A binder to this site had to reconcile two kinds of chemistry: nonpolar side chains that favor burial, and charged or hydrogen-bonding groups among them that are costly to strip of water unless given a partner. Both lay across the strands and loops of the target, a bacterial CdiA-CT RNase A domain-containing protein from an unclassified Quinella. All structures and binding outcomes described here were computed rather than measured.

Target sequence: MGAGKGKNFGDKISKFADNLSSLIDDYVLNEVGFFGEKANDTVRHIFGKNPLETMKDFVEKATKGAEIKALANGKGYIAKFSDGFQIIYREKSSSDGSPALEIWTNIRTRNASSTVEIEISGQRLKIRYQKIHFVPEE

Starting minibinder, 71 residues: EESEEEEEEVLYFYREVKMFYVEYGISPEGMKKFMRKNLTKKQARKLAKFAKKNDDGEILEIVKDFLASIS

Backbone model:
């Protein structure tokens, strides 16, 4: 009598940490956990010939396997991950119209909060809350 | 005086206010009620300063409206 094993149910929502290795193949993450170049505090710029296509490429890699939902205000999307990270992204930001995204860490304590350490293949990486605008090279 | 604890506290409140607005779609009046219950005036001023630096005009206006309402 063979007992049938149930299928693995649930395409489990992926961890953001699992996507980070593919992101850093194409986008430089600095030692303190920021992508791109500093514009102000935690606001970053990633430069590209076609900012919208650059943002789409970043989002495709960053949100692989996430639960994606349109925002209630109709202006963008939120991607939720099983490790508590969230990515909010939109093709047209309200501030300057550029494609933009935010990386939200899920650290909710005053003593551990915006920077998370992630280990990938023995390498320790930092990732922080940040807002990225995708802007033209010229 | 900016300590890491102060920065993390402001970011914590920014996250809460932001998610109420964008994910849950809470009305401006609901946002004022939340902030009245949970933020001091000093914390709200810091939140407005952060929202401005973070290029978040929508949250900035919500917090400024709240601050005006508690004049």
């Amino acid at each position: 009598m063979g007992a049938g094993k149930g299928k693995n149910f649930g395409d489990k929502i992926s961890k953001f940490a699992d996507n980070l290795s593919s992101l850093i193949d194409d986008y430089v993450l600095n030692e303190v956990g920021f992508f791109g170049e500093k514009a102000n505090d935690t606001v970053r710029h990633i430069f590209g010939k076609n900012p919208l296509e650059t943002m789409k490429d970043f989002v495709e890699k960053a949100t692989k396997g996430a639960e994606i939902k349109a925002l209630a205000n109709g202006k963008g999307y939120i991607a939720k991950f099983s490790d508590g990270f969230q990515i909010i992204y939109r093709e047209k930001s309200s501030s300057d119209g550029s494609p933009a995204l935010e990386i939200w860490t899920n650290i909710r304590t005053r003593n551990a909060s915006s920077t998370v350490e992630i280990e990938i293949s023995g390498q320790r990486l930092k990732i922080r809350y940040q807002k990225i605008h995708f802007v033209p090279e010229e | 005086e900016e300590s890491e604890e102060e920065e993390e506290e402001v970011l914590y409140f920014y996250r809460e206010v932001k998610m109420f607005y964008v994910e849950y779609g809470i009305s401006p009046e609901g946002m004022k009620k939340f902030m009245r219950k949970n933020l001091t005036k000093k914390q709200a001023r810091k939140l407005a300063k952060f929202a401005k630096k973070n290029d978040d005009g929508e949250i900035l206006e919500i917090v400024k409206d709240f601050l005006a309402s508690i004049s």

Each candidate was made by substitution in the template, the best binder design up to that point.

## Candidate 1

With histidine in place of Arg15, isoleucine in place of both Glu16 and Val22, and tyrosine in place of Gly57, the interface was predicted to be more stable. His15 retained the hydrogen bond to target Gln86 and the contact with Trp104, while removing a positive charge near target Arg108. Ile22 reached target Ile88 as well as Leu71, Tyr57 met target Ser95, and position 16 made no steady contact. Reduced repulsion and added packing may both have helped, but no substitution was isolated. All four were carried forward.

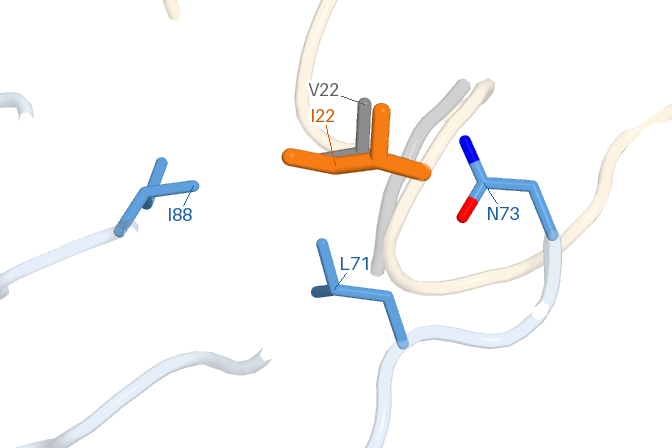
Isoleucine (orange) in place of binder Val22 (gray), with target Leu71, Asn73 and Ile88 (blue). These views use one predicted model apiece and draw its polar contacts as dashes; the discussion ignores those that don't recur across predictions.

## Candidate 2

The variant with glutamine in place of Ile22 was expected to associate far less readily than the template. Glutamine added a backbone hydrogen bond to target Asn73 but no longer reached Ile88. A polar amide probably suited the surroundings of target Leu71 poorly, and Ile22 was retained.

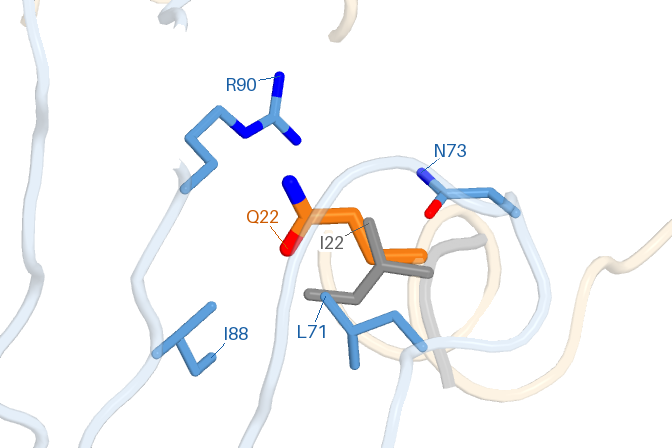
Glutamine in place of Ile22, with target Leu71, Asn73, Ile88 and Arg90.

## Candidate 3

Tryptophan in place of Asp55 made predicted binding far weaker. The aspartate, in a binder loop, had rested against target Ser95 and made a backbone hydrogen bond to Lys131. The variant could not be placed reliably on the target, so crowding by the large indole ring remained a conjecture. The template was unchanged.

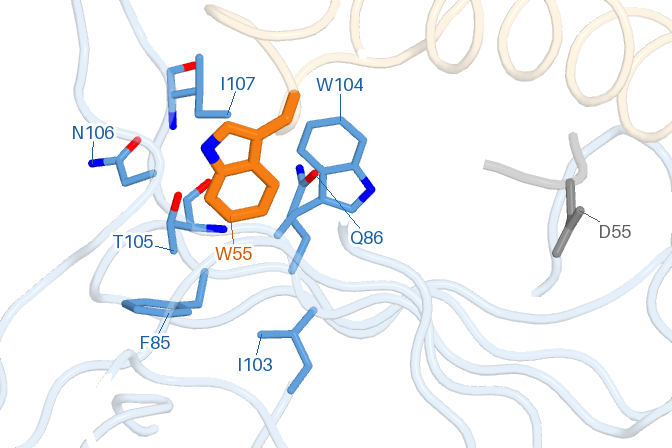
Tryptophan in place of Asp55, overlaid on the template's pose, with target residues including Gln86, Trp104 and Ile107.

## Candidate 4

This mutant carried leucine in place of both Glu2 and Lys53, isoleucine in place of Asn54 and lysine in place of Glu61; computed binding was greatly diminished, and it was set aside. Positions 2 and 61 had no lasting contacts, and Leu53 kept the backbone bond to target Asn40. Ile54 touched target Val43 but gave up hydrogen bonds to Thr42 and Tyr129, while binder Glu58 lost its salt bridge to target Arg90. These polar losses were a plausible cause.

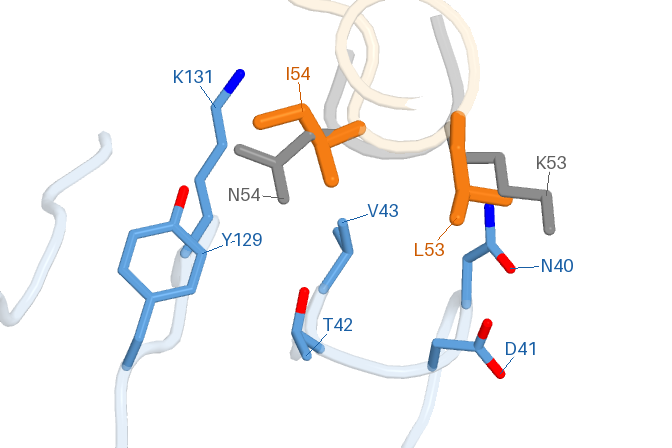
Isoleucine in place of Asn54 and leucine in place of Lys53, with target Asn40, Asp41, Thr42, Val43, Tyr129 and Lys131.

## Candidate 5

Introducing aspartate in place of Glu8, tyrosine in place of Phe13, phenylalanine in place of Tyr21 and asparagine in place of Asp56 sharply lowered predicted affinity. Glu8 had engaged target Ser113 and Ser114, Phe13 had leaned on target Arg110, and the other two had only grazed the surface. Although each change was conservative, together they gave no dependable binding geometry from which to assign a cause. None was kept.

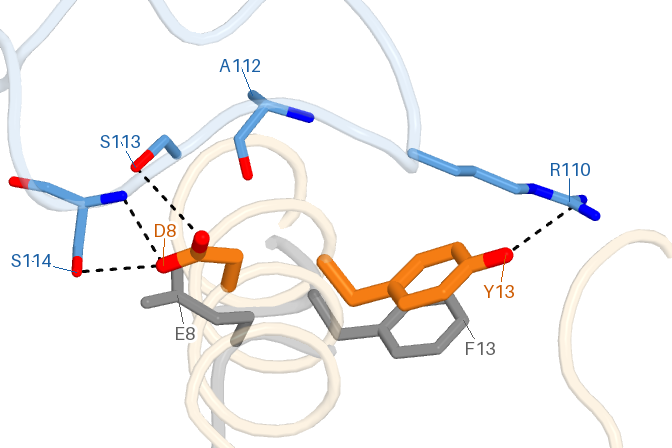
Aspartate in place of Glu8 and tyrosine in place of Phe13, with target Arg110, Ala112, Ser113 and Ser114.

## Candidate 6

Owing to glutamine in place of Glu8, tryptophan in place of both Tyr14 and Ile22, and histidine in place of Glu58, the modelled interaction was severely undermined. The original residues had contacted, respectively, target Ser113 and Ser114, Trp104, Leu71 and Ile88, and the basic pair Lys75 and Arg90. Added bulk and lost charge could both have mattered, but the new arrangement was too uncertain to tell. The template stood.

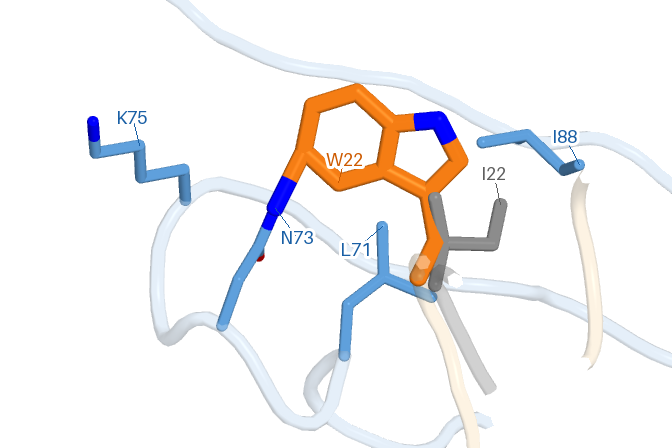
Tryptophan in place of Ile22, with target Leu71, Asn73, Lys75 and Ile88.

## Candidate 7

After phenylalanine was put in place of Leu11, the predicted interface was far less stable. Leucine, on the first helix, had nestled against target Trp104, Ile107 and Tyr129. The ring kept these partners and added target Ala112, Ser113 and Ser114, but binder Asn54 lost its hydrogen bond to target Tyr129. The larger side chain may have gained contacts at the expense of its neighbors' fit, and Leu11 stayed.

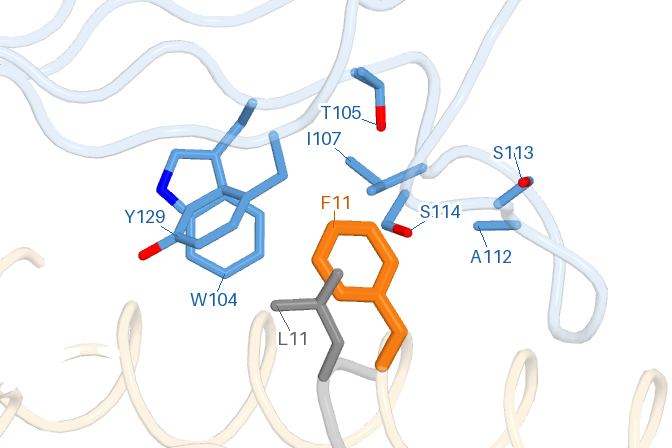
Phenylalanine in place of Leu11, with target residues including Trp104, Ile107, Ser114 and Tyr129.

## Candidate 8

With isoleucine in place of Asn54 as its only change, the binder was predicted to associate much less readily. This third-helix position kept its backbone bond to target Lys131, but a hydrocarbon could not reproduce the amide's hydrogen bonds to target Thr42 and Tyr129. Neighboring binder Asp55 also lost its bond to Lys131. The substitution, which could alone have accounted for candidate 4, was dropped.

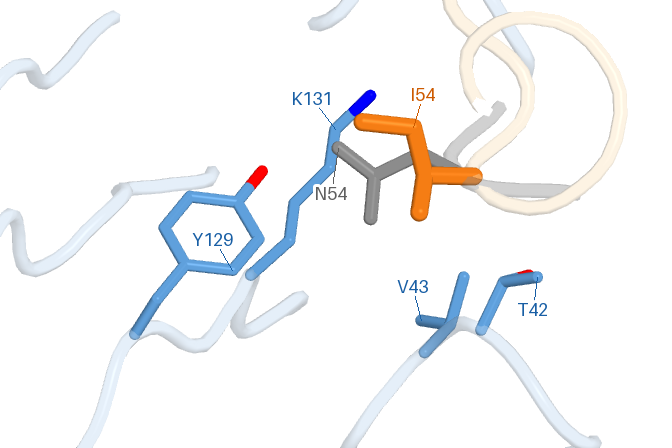
Isoleucine in place of Asn54, with target Thr42, Val43, Tyr129 and Lys131.

## Candidate 9

In the mutant with asparagine in place of Glu8, valine in place of Phe13, methionine in place of Ile22 and tyrosine in place of Asn54, computed binding was diminished. Asn8 gained hydrogen bonds to target Ala112 and Ser114. However, Val13 lost target Arg110, Met22 lost target Ile88, and Tyr54 lay against target Thr42 and Tyr129 without hydrogen bonding to them. The losses apparently outweighed the gains, and the template remained.

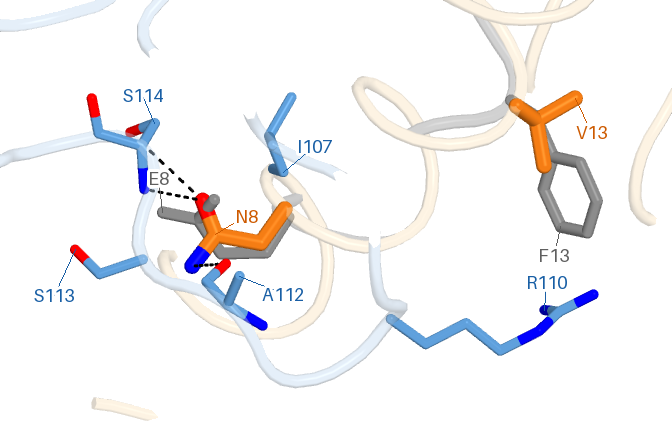
Asparagine in place of Glu8 and valine in place of Phe13, with target Ile107, Arg110, Ala112, Ser113 and Ser114.

## Candidate 10

Introducing proline in place of Glu58 greatly lowered the expected affinity. Salt bridges to target Lys75 and Arg90 disappeared, along with contact to Ser94, and proline offered nothing in return. Lacking a backbone amide hydrogen, it may also have disturbed the fourth helix. Glu58 was retained.

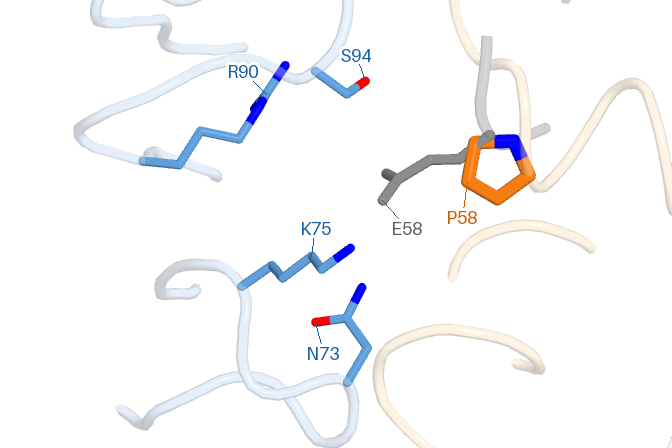
Proline in place of Glu58, with target Asn73, Lys75, Arg90 and Ser94.

## Candidate 11

Leucine in place of Ile62 made predicted binding stronger, and this candidate became the template. Neither residue touched the target consistently, so the effect was presumably indirect, perhaps reflecting leucine's greater preference for helices. On the same helix, binder Tyr57 gained packing and a backbone hydrogen bond with target Ser94. Binder Ile22 lost target Ile88, suggesting that this particular contact was dispensable.

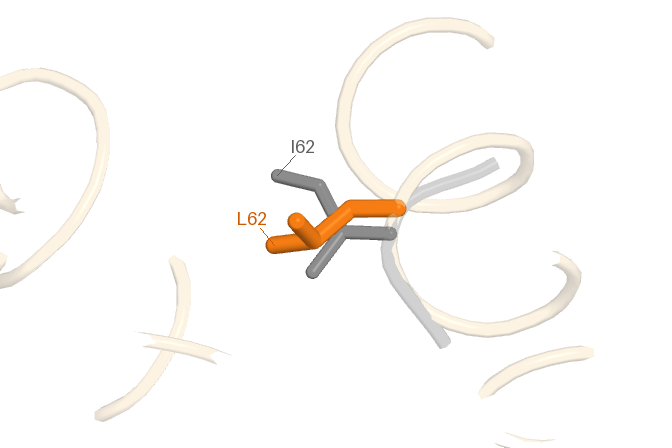
Leucine in place of Ile62, with no target residue near enough to be drawn.

## Candidate 12

As a result of histidine in place of Glu58, the computed interaction was badly undermined, and no trustworthy complex emerged. Largely neutral histidine would be a poor replacement for a carboxylate paired with target Lys75 and Arg90. Together with the proline result, this suggested a need for negative charge, and the template kept its glutamate.

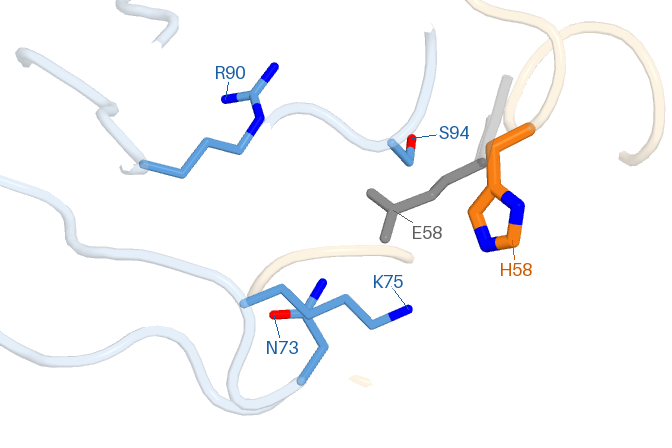
Histidine in place of Glu58, with target Asn73, Lys75, Arg90 and Ser94.

## Candidate 13

With tyrosine in place of Glu23, isoleucine in place of Lys32, aspartate in place of Asn54 and alanine in place of Tyr57, the modelled interface was far less stable. Glu23 had paired with target Lys80, Asn54 with target Thr42 and Tyr129, and Tyr57 had covered target Ser94 and Ser95; Lys32 had no regular partner. Aspartate lacks the amide's hydrogen-bond donor and alanine lacks the ring, but the variant's uncertain placement left the cause unresolved. It was discarded.

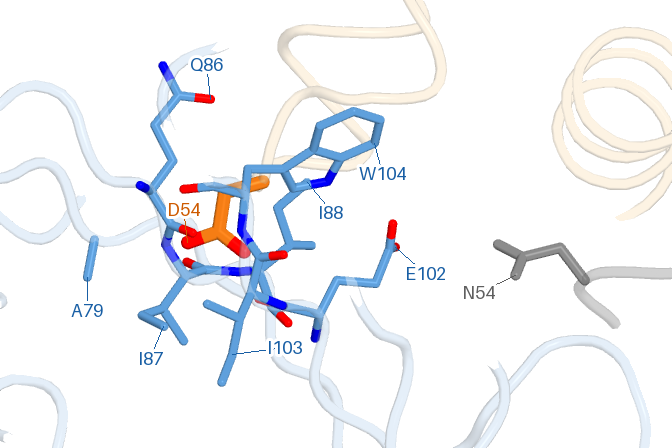
Aspartate in place of Asn54, overlaid on the template's pose, with target residues including Gln86, Ile88, Glu102 and Trp104.

## Candidate 14

The variant with valine in place of Glu23 was predicted to associate more readily than the template, and replaced it. Valine gave up the salt bridge to target Lys80, kept contact with Ile78, and added packing against Leu71 and a backbone hydrogen bond with Ala72. Covering this nonpolar patch of the target was probably worth more than the ion pair.

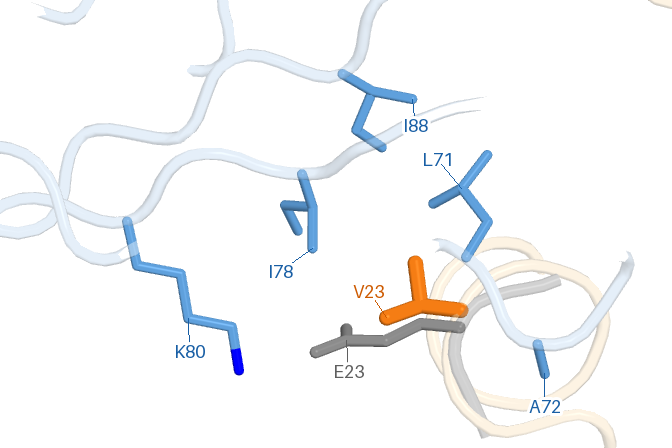
Valine in place of Glu23, with target Leu71, Ala72, Ile78, Lys80 and Ile88.

## Candidate 15

Leucine in place of Val23 made computed binding much weaker, so valine stayed. Local contacts did not explain this, since leucine kept the same three partners. Farther along the helix, binder Glu8 lost its bond to the backbone of target Ser114, and binder Tyr12 lost target Ile107 and Arg108. The longer side chain may have shifted the helix.

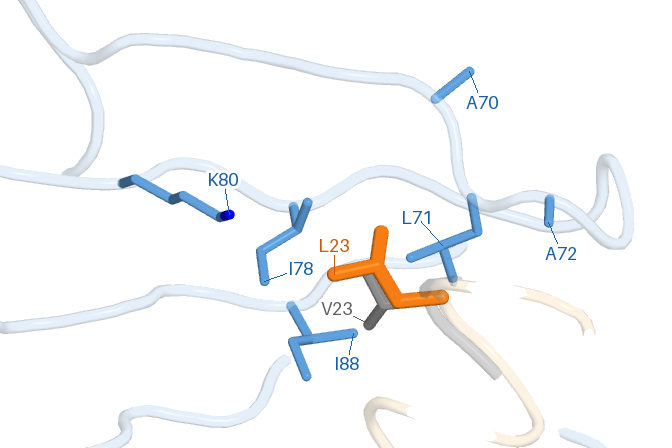
Leucine in place of Val23, with target residues including Leu71, Ala72 and Ile78.

## Candidate 16

This mutant had leucine in place of both Glu8 and Val23, valine in place of Tyr14 and asparagine in place of Lys53; predicted binding was greatly diminished. Leu8 exchanged hydrogen bonds to target Ser114 for wider packing, Val14 still met target Trp104, and Asn53 forfeited the salt bridge to target Asp41. Because Leu23 alone had been so costly, the other three could not be judged. None was adopted.

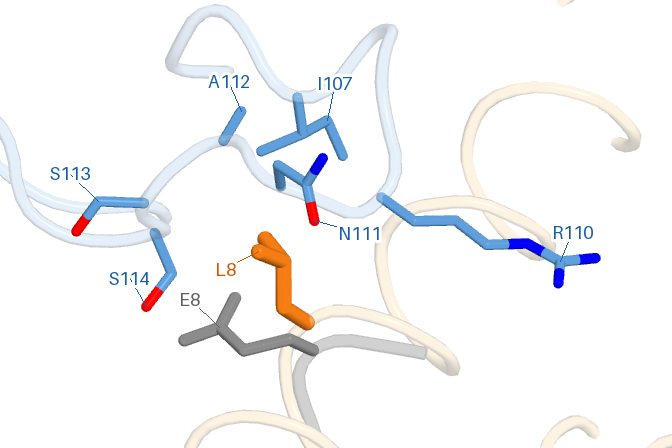
Leucine in place of Glu8, with target residues including Ile107, Ala112, Ser113 and Ser114.

## Candidate 17

Introducing lysine in place of Glu7 raised the predicted affinity, and the substitution entered the template. Neither side chain had a persistent target partner. Binder Tyr57 regained packing with target Ser94, while binder Lys53 lost its backbone bond to target Asn40, leaving no clear explanation in the contacts. Lysine may have eased repulsion within the glutamate-rich start of the first helix.

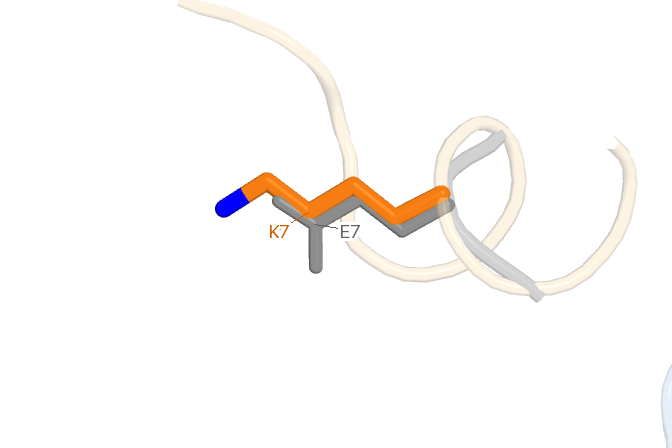
Lysine in place of Glu7, with no target residue near enough to be drawn.

## Candidate 18

With isoleucine in place of Phe13, the modelled interaction was essentially undisturbed. Contact with target Arg110 vanished, while binder Lys53 recovered its bond to target Asn40. The ring seemingly contributed little, or its loss was offset. The template kept Phe13.

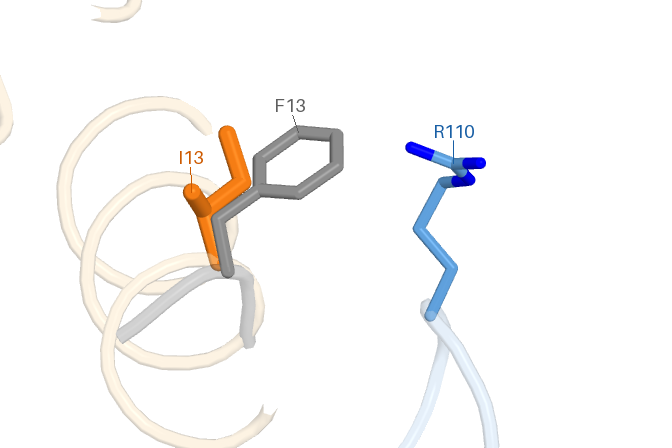
Isoleucine in place of Phe13, with target Arg110.

## Candidate 19

After lysine was put in place of Leu11, the interface was expected to be far less stable. Lysine touched target Tyr129 but lost Trp104 and Ile107. This largely nonpolar surface probably offered little compensation for desolvating a charge, and Leu11 was retained.

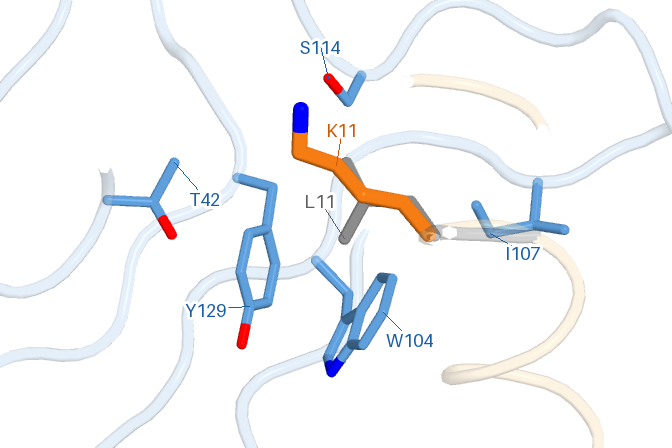
Lysine in place of Leu11, with target Thr42, Trp104, Ile107, Ser114 and Tyr129.

## The resulting design and the target's preferences

Candidate 17 was the best overall, with a confidently modelled interface and far better predicted binding than the starting design. Its new residues were Lys7, His15, Ile16, Ile22, Val23, Tyr57 and Leu62.

Final sequence: EESEEEKEEVLYFYHIVKMFYIVYGISPEGMKKFMRKNLTKKQARKLAKFAKKNDDYEILELVKDFLASIS

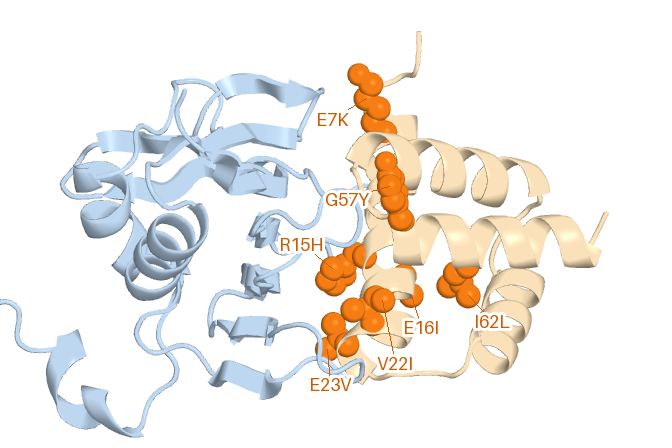
The final complex, with the target pale blue, the binder pale orange and side chains that differ from the start as orange spheres.

The predictions favored closely sized aliphatic side chains on the binder's first helix: Leu11 against target Trp104, Ile107 and Tyr129, Ile22 against target Leu71, and Val23 against target Leu71 and Ile78. They also favored two polar anchors, an amide at binder position 54 to hydrogen bond with target Tyr129, and a carboxylate at position 58 to pair with target Lys75 and Arg90. Supporting contacts, never tested singly, joined binder Glu8 to target Ser114, binder His15 to target Gln86 and Trp104, binder Lys18 to target Glu102, and binder Tyr57 to target Ser94 and Ser95. Away from the interface, Lys7 and Leu62 each improved predicted binding.

The binder changes that the predictions disfavored were extra bulk at positions 11, 23 and 55, a charge at 11, a polar amide at 22, a hydrocarbon at 54, and loss of the acid at 58.